Designing a minibinder against a peptidase S24/S26 domain protein

The target, a peptidase S24/S26 domain protein from Betaproteobacteria: MLTGKELGDAIAKAIELKKVKKADVATEFGVKAPSVSGWIKTGRISKEHLDKLVTYFSDVVGPEHFGINFDVNVTQAPDIQPAIPLISSVQAGTWAEIIDNFQPGDADEWLNTTTKHSGSSFALKVSGESMKNPGSRYSFDDGDIILVDPEKPYHNGSLVVVRLNGDKKATFKKLIIEEGKMYLKALNPDWPDPIIPMTDEAQICGVVFEKIVRFP

The starting design, a 90-residue minibinder: GGGSPEERRRDRRRLRELRRILARAERLMRGIMRHIHENMEKLASPKATPEDKKKYEKKIRFRMRNFRRLAHSRRRVLQAIRETEERLRQ

The two are predicted to dock like this:
């Protein structure tokens, strides 16, 4: 990590490469223009601002520009999608409340796919037999991984992760929309009470867009 | 031109969605960078064993890979935002 004048020079060069004014940087960071000039002159910048600085300039320079040089030989691919955290059903049910503070170390595993998805996407392991439908194209075994996008629009027949009334846990079902009313369907034909009404208090956490099957 | 009122309404909704995606990507990237800095401090500690150093280097490399993937996604989202804003101005 660069410090002092070297960091200041790196900041000045990043501003030049991005073709912005110091005033634009100050506005972006919620500081006054003399603060940006001070960063350049001294390399003194808060840890919070330094993290934002690396992110803000990431369209013109990599982290190595600021002296972070670990395994930087990875080639950028134009079709790389955001990594997807594998989380618990409780985390999925509260995802809207916790996403802003979610840290990379909070997930044990991060998954990659070439399928287009939002940066707010998450992955879950399927639990139980309610979505097991052998002989159907749409069957989900216990332990399968589903990729879920909160920002994908849902429609009748969408596979959804939903938080039910007062429950902190998310559950996985098929969404049925009929005459403006919503229902949740278990795909397992042998499931008792396979269709339940979706109440006003239930929340769709996201739409399932991909399944990953792992073999031992 | 800026398209029909329906097309402009779709573009405004898409712009809001893209800005939400951008904000989340930026928050994730800042969090990744904070953890990289924390691991770099642990790596630099005089009390770090050779095994500790290998552990922290591996964590930093993994987090750097994810940061770069999110940076690429952020670049595409920024481009989509610019294109949508341009349509709305016309």
């Amino acid at each position: 990590m660069l410090t002092g004048k070297e960091l200041g020079d790196a900041i000045a060069k990043a501003i030049e490469l991005k073709k912005v004014k110091k005033a634009d940087v100050a506005t972006e960071f919620g500081v006054k223009a003399p603060s940006v000039s001070g960063w350049i002159k001294t390399g003194r910048i808060s840890k919070e601002h330094l993290d934002k600085l690396v992110t803000y300039f990431s369209d013109v320079v990599g982290p190595e520009h600021f002296g972070i040089n670990f395994d930087v030989n990875v080639t950028q691919a134009p079709d790389i999608q955001p990594a997807i955290p594998l989380i618990s059903s409780v985390q999925a049910g509260t995802w809207a409340e916790i996403i802003d503070n979610f840290q990379p170390g909070d997930a044990d595993e991060w998954l990659n796919t070439t399928t287009k998805h939002s940066g707010s996407s998450f992955a879950l392991k399927v639990s139980g037999e309610s979505m097991k439908n052998p002989g159907s194209r749409y069957s989900f075994d216990d332990g399968d991984i589903i990729l879920v996008d909160p920002e994908k629009p849902y429609h009748n027949g969408s596979l959804v992760v939903v938080r039910l009334n007062g429950d902190k846990k998310a559950t996985f079902k098929k969404l049925i929309i009929e005459e403006g009313k919503m229902y949740l369907k278990a795909l397992n034909p042998d499931w008792p009470d396979p269709i339940i009404p979706m109440t006003d208090e239930a929340q769709i956490c996201g739409v399932v867009f991909e399944k990953i099957v792992r073999f031992p | 031109g800026g398209g029909s009122p329906e097309e402009r309404r779709r573009d405004r909704r898409r712009l809001r969605e893209l800005r939400r995606i951008l904000a989340r990507a930026e928050r994730l990237m800042r969090g990744i960078m904070r953890h990289i800095h924390e691991n770099m401090e642990k790596l630099a500690s005089p009390k770090a064993t050779p095994e500790d150093k290998k552990k922290y280097e591996k964590k930093i490399r993994f987090r750097m890979r994810n940061f770069r993937r999110l940076a690429h996604s952020r670049r595409r989202v920024l481009q989509a935002i610019r294109e949508t804003e341009e349509r709305l101005r016309q």

The binder's two helices meet a target surface that includes hydrophobic V54, P63, I68 and F70, polar T55 and S58, and acidic D51, D59 and E64. Every structure and binding outcome here is computed, not measured. Each variant is compared with the working design, the best so far.

1. What happens with E17N, M64L and R76K together? Predicted affinity rises. Binder positions 17 and 76 make no lasting contact, while L64 keeps methionine's hold on target P63 and I68 and adds F70. The pose shifts, and binder R68 gains a salt bridge to target D71. No substitution can be credited alone, and all three enter the working design.

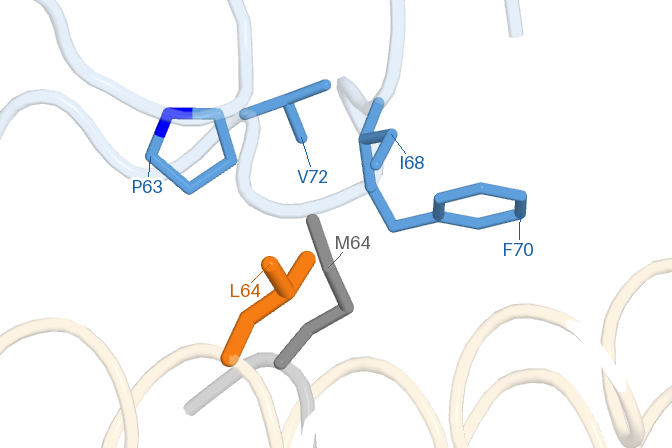
M64L beside target P63, I68, F70 and V72, with the old side chain gray, the new one orange and target residues blue. The close-ups each come from a single predicted structure, whose polar contacts are dashed; only those that persist from model to model count as bonds in the text.

2. How do M40Y and R68M fare? The modelled interface deteriorates sharply. Binder M40 lies against target M1, I68 and F70; tyrosine keeps only M1 and hydrogen-bonds to the N69 backbone. Binder M68 trades salt bridges with target E64 and D71 for contact with P63. Binder L43 also loses target F70, so poorer hydrophobic coverage is a plausible cause.

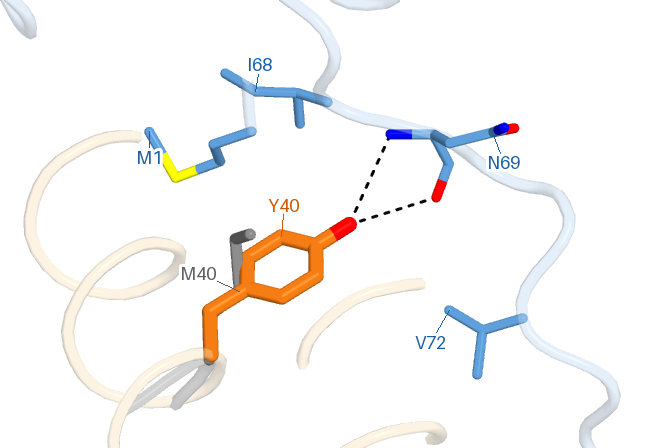
M40Y with target M1, I68, N69 and V72.

3. What about R68K with R69Y? The pair is predicted to be tolerated, without gain, and is not kept. Lysine retains the salt bridge to target E64, loses D71 and touches P63. Tyrosine leaves target P82 for I80 and the Q81 backbone. These exchanges may roughly cancel.

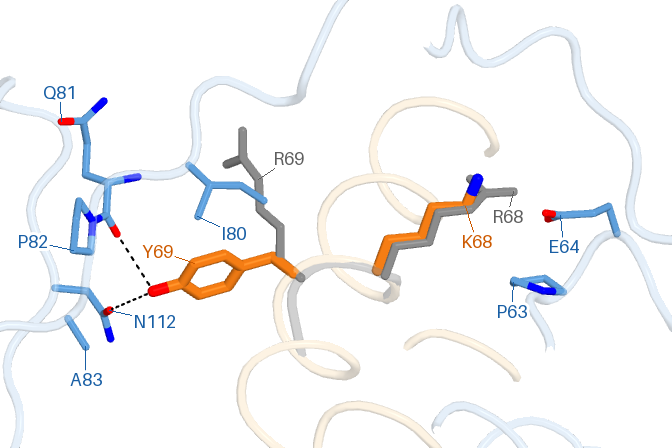
R68K and R69Y near target P63, E64, I80 and Q81.

4. What follows from M33V, R34W and L64F? This variant is expected to be a much weaker binder, and it cannot be placed reliably. In the working design, binder M33 rests on target D51, V54 and I68, R34 grazes D51, and L64 covers P63, I68 and F70. Valine may be too short or the aromatic rings too bulky, but the effects cannot be separated.

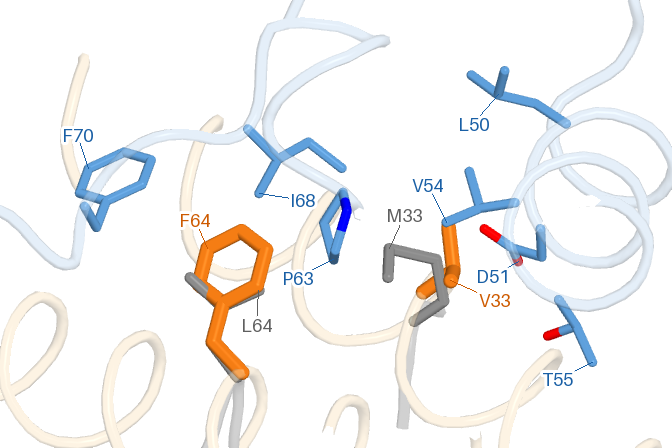
M33V and L64F, laid onto the earlier pose, near target D51, V54, P63, I68 and F70.

5. And R27K, I36L and F62L? Predicted affinity falls steeply. Binder R27 and I36 only brush target D100 and I68, F62 has no persistent partner, and none of the replacements finds one. Elsewhere, binder H37 loses target L50, and M40 loses M1 and I68. The cost may be indirect, perhaps through altered helix packing.

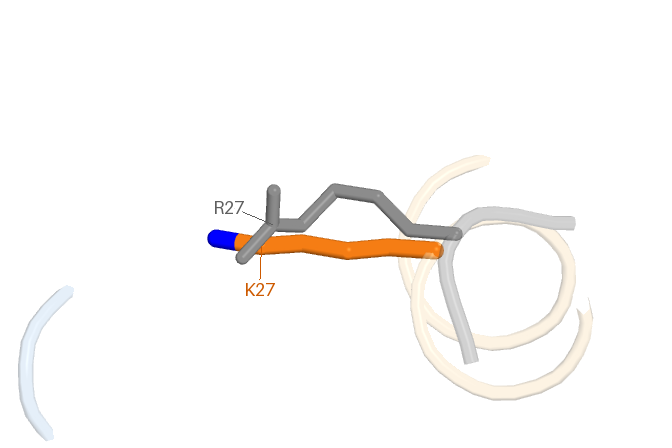
R27K, with no target residue close enough to draw.

6. What does D52E do? Predicted affinity is essentially unchanged, and the working design stays. The pose shifts, but neither acidic side chain engages the target, so the extra length probably has little to act on.

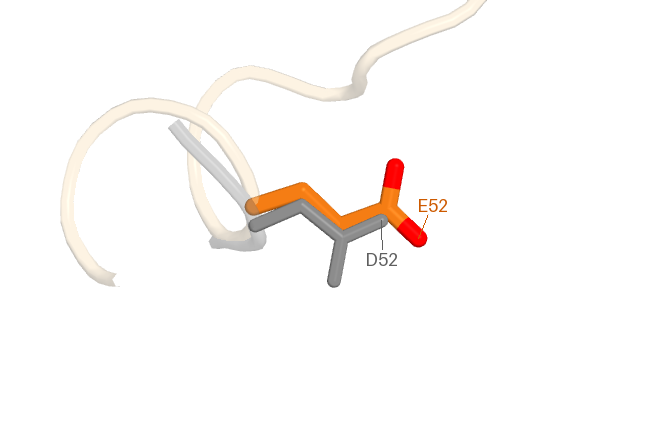
D52E, with no target residue within drawing range.

7. Where do A23Q, I32V and I60L lead? The variant underperforms badly in silico and has no dependable pose. Of the original residues, only binder I60 touches the target, at F70. Changed branching there, or disruption within the binder, could be responsible; the contacts cannot tell us which.

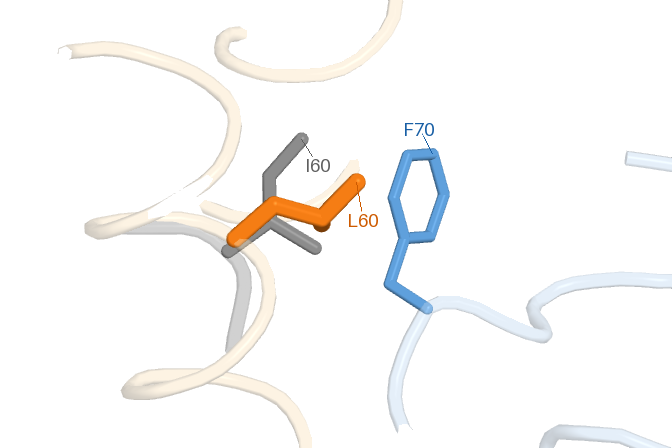
I60L, laid onto the earlier pose, beside target F70.

8. How about L28I and H35E? The modelled interface holds about level, and neither is adopted. Both binder positions lack stable target contacts before and after, which may explain why even a new charge matters little.

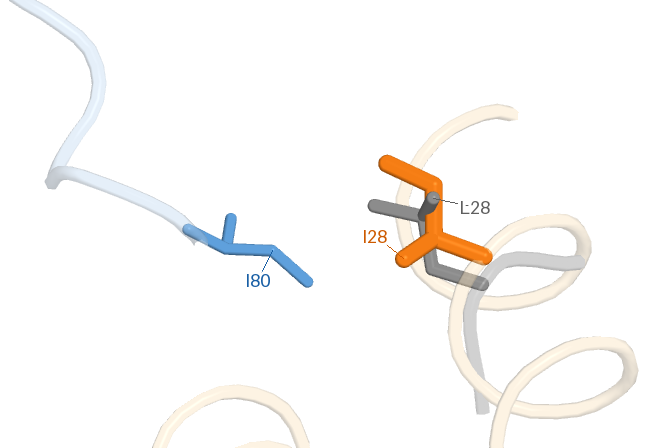
L28I with target I80.

9. What comes of F62E with R68L? The combination is predicted to be advantageous and joins the working design. Binder position 62 stays out of contact. L68 gives up the salt bridges to target E64 and D71 and settles against P63 and V74, suitable nonpolar partners for leucine. As the pose shifts, binder R34 pairs with target D51 and R61 reaches V72. Neither substitution is isolated, but the old salt bridges look dispensable, which casts suspicion on M40Y in variant 2.

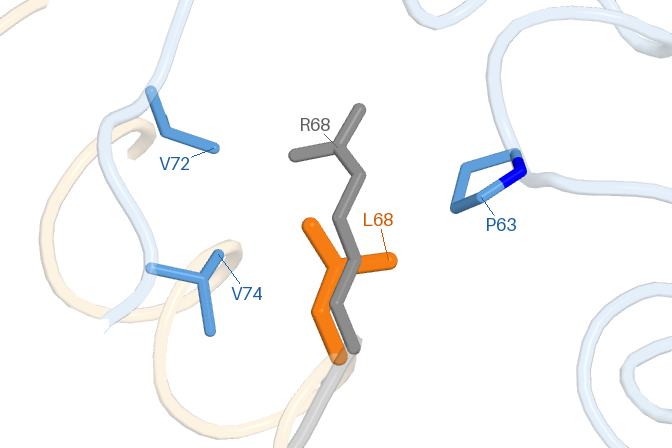
R68L with target P63, V72 and V74.

10. What is the effect of R74Q? Expect a far weaker binder. Arginine lies along target Y56, hydrogen-bonds to S58 and the T55 and Y56 backbones, and forms a salt bridge with D59. Glutamine keeps only the S58 bond. Arginine's reach, charge and hydrogen-bond donors apparently outweigh any repulsion from nearby target K18.

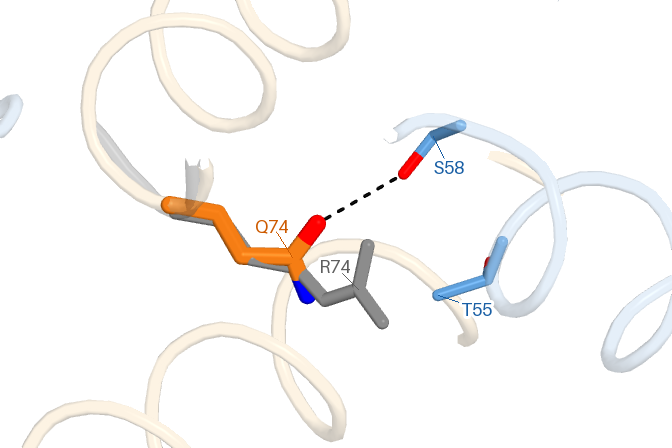
R74Q with target T55 and S58.

11. How does F67Y compare? Predicted affinity falls. Phenylalanine nestles among target V54, T55, S58 and P63. Tyrosine keeps P63 and hydrogen-bonds to the V54 backbone but loses the other packing, suggesting that the hydroxyl displaces a well-seated ring.

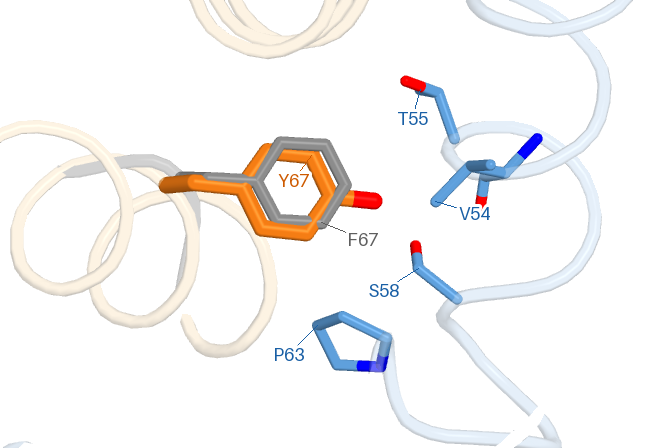
F67Y with target V54, T55, S58 and P63.

12. And F67I, at the same position? The prediction is that it is severely damaging. The binder takes a different pose, with isoleucine only skimming target V54 and P63. Hydrophobicity alone seems insufficient: both replacements point to the fit of phenylalanine's flat, nonpolar ring.

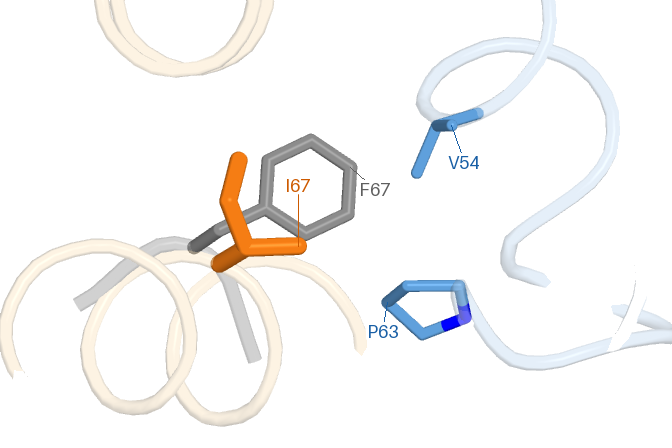
F67I with target V54 and P63.

13. What does H37L bring? It outperforms the working design in silico and is carried forward. Leucine stays against target L50 and D51, giving up histidine's hydrogen bond to D51. The pose shifts, so binder R14 forms a salt bridge with target D106 and N17 hydrogen-bonds to D108. A better nonpolar fit beside L50, these distant contacts, or both may explain the gain.

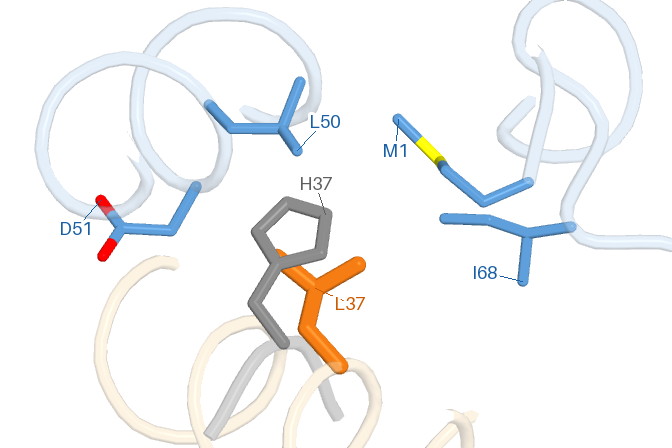
H37L with target M1, L50, D51 and I68.

14. How does R69M fare? Predicted affinity hardly moves, so arginine stays. It lightly touches target V74, P78 and I80, whereas methionine rests firmly on I80. As with tyrosine in variant 3, engaging I80 seems to add little.

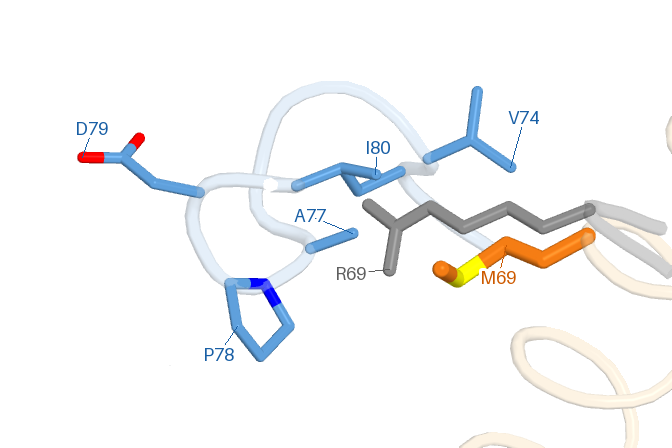
R69M near target V74, P78 and I80.

15. What happens with R75E? The modelled interface deteriorates. Both side chains lie against target D59, but glutamate puts negative charge beside that acid. Binder R74 also loses its salt bridge to D59, consistent with local repulsion.

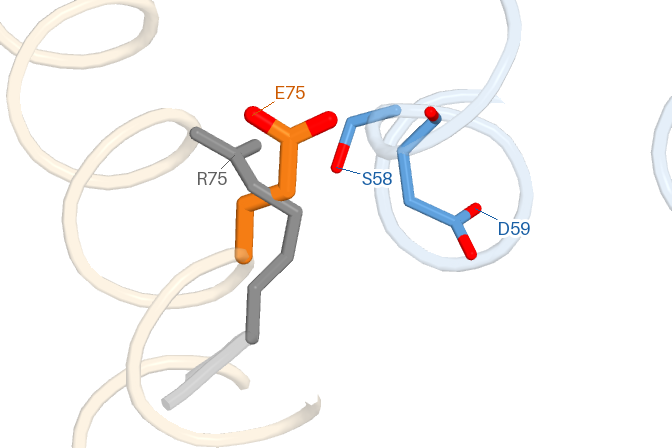
R75E with target S58 and D59.

16. What about R24N with M33R? The variant underperforms heavily in silico, leaving no trustworthy pose. Binder R24 has no regular target partner, whereas M33 touches target D51, V54 and I68. Burying a charge there is the likelier problem, although both replacements of M33 come with other substitutions.

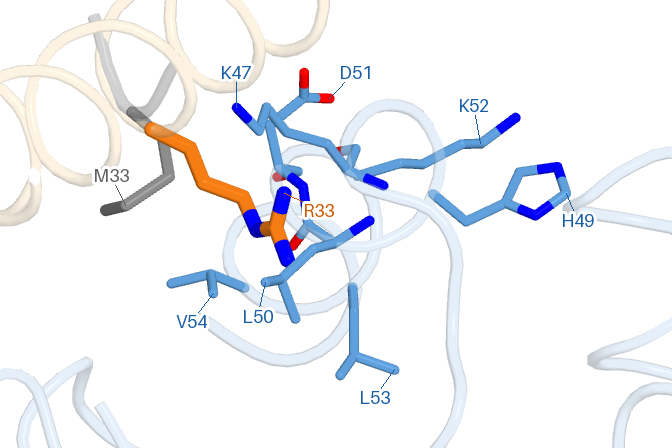
M33R, laid onto the earlier pose, near target L50, D51 and V54.

The best design is variant 13, carrying E17N, H37L, F62E, M64L, R68L and R76K. Its modelled interface is confident, and it is expected to be a much stronger binder than the starting design.

Its sequence: GGGSPEERRRDRRRLRNLRRILARAERLMRGIMRHILENMEKLASPKATPEDKKKYEKKIRERLRNFLRLAHSRRKVLQAIRETEERLRQ

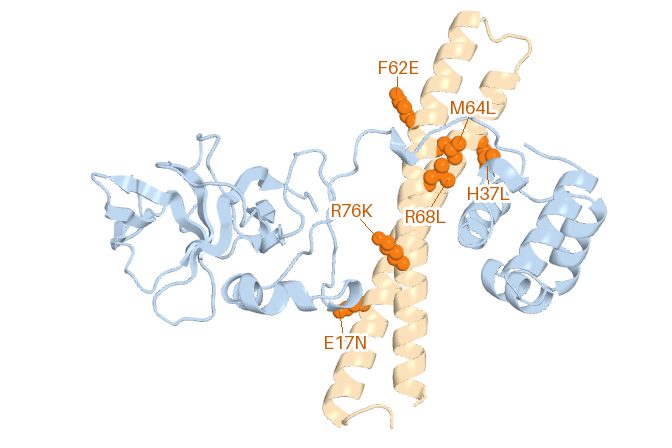
The final complex, with the target pale blue, the binder pale orange and side chains that differ from the start as orange spheres.

So what does this target want? The predictions favor close-fitting nonpolar side chains over its hydrophobic surface. Single substitutions support binder F67 among target V54, T55, S58 and P63, and L37 against L50. Grouped substitutions suggest, less firmly, keeping binder M33 on target V54 and I68, M40 and I60 on F70, and L64 and L68 on P63.

Around that core, the predictions favor binder arginines at 74 and 75 beside target D59, and the best model adds R34 at target D51 and R14, N17 and R20 along D106 and D108. They argue against tyrosine or isoleucine at binder position 67, glutamine at 74 and an acid at 75, and probably against tyrosine at 40 and a short or charged side chain at 33.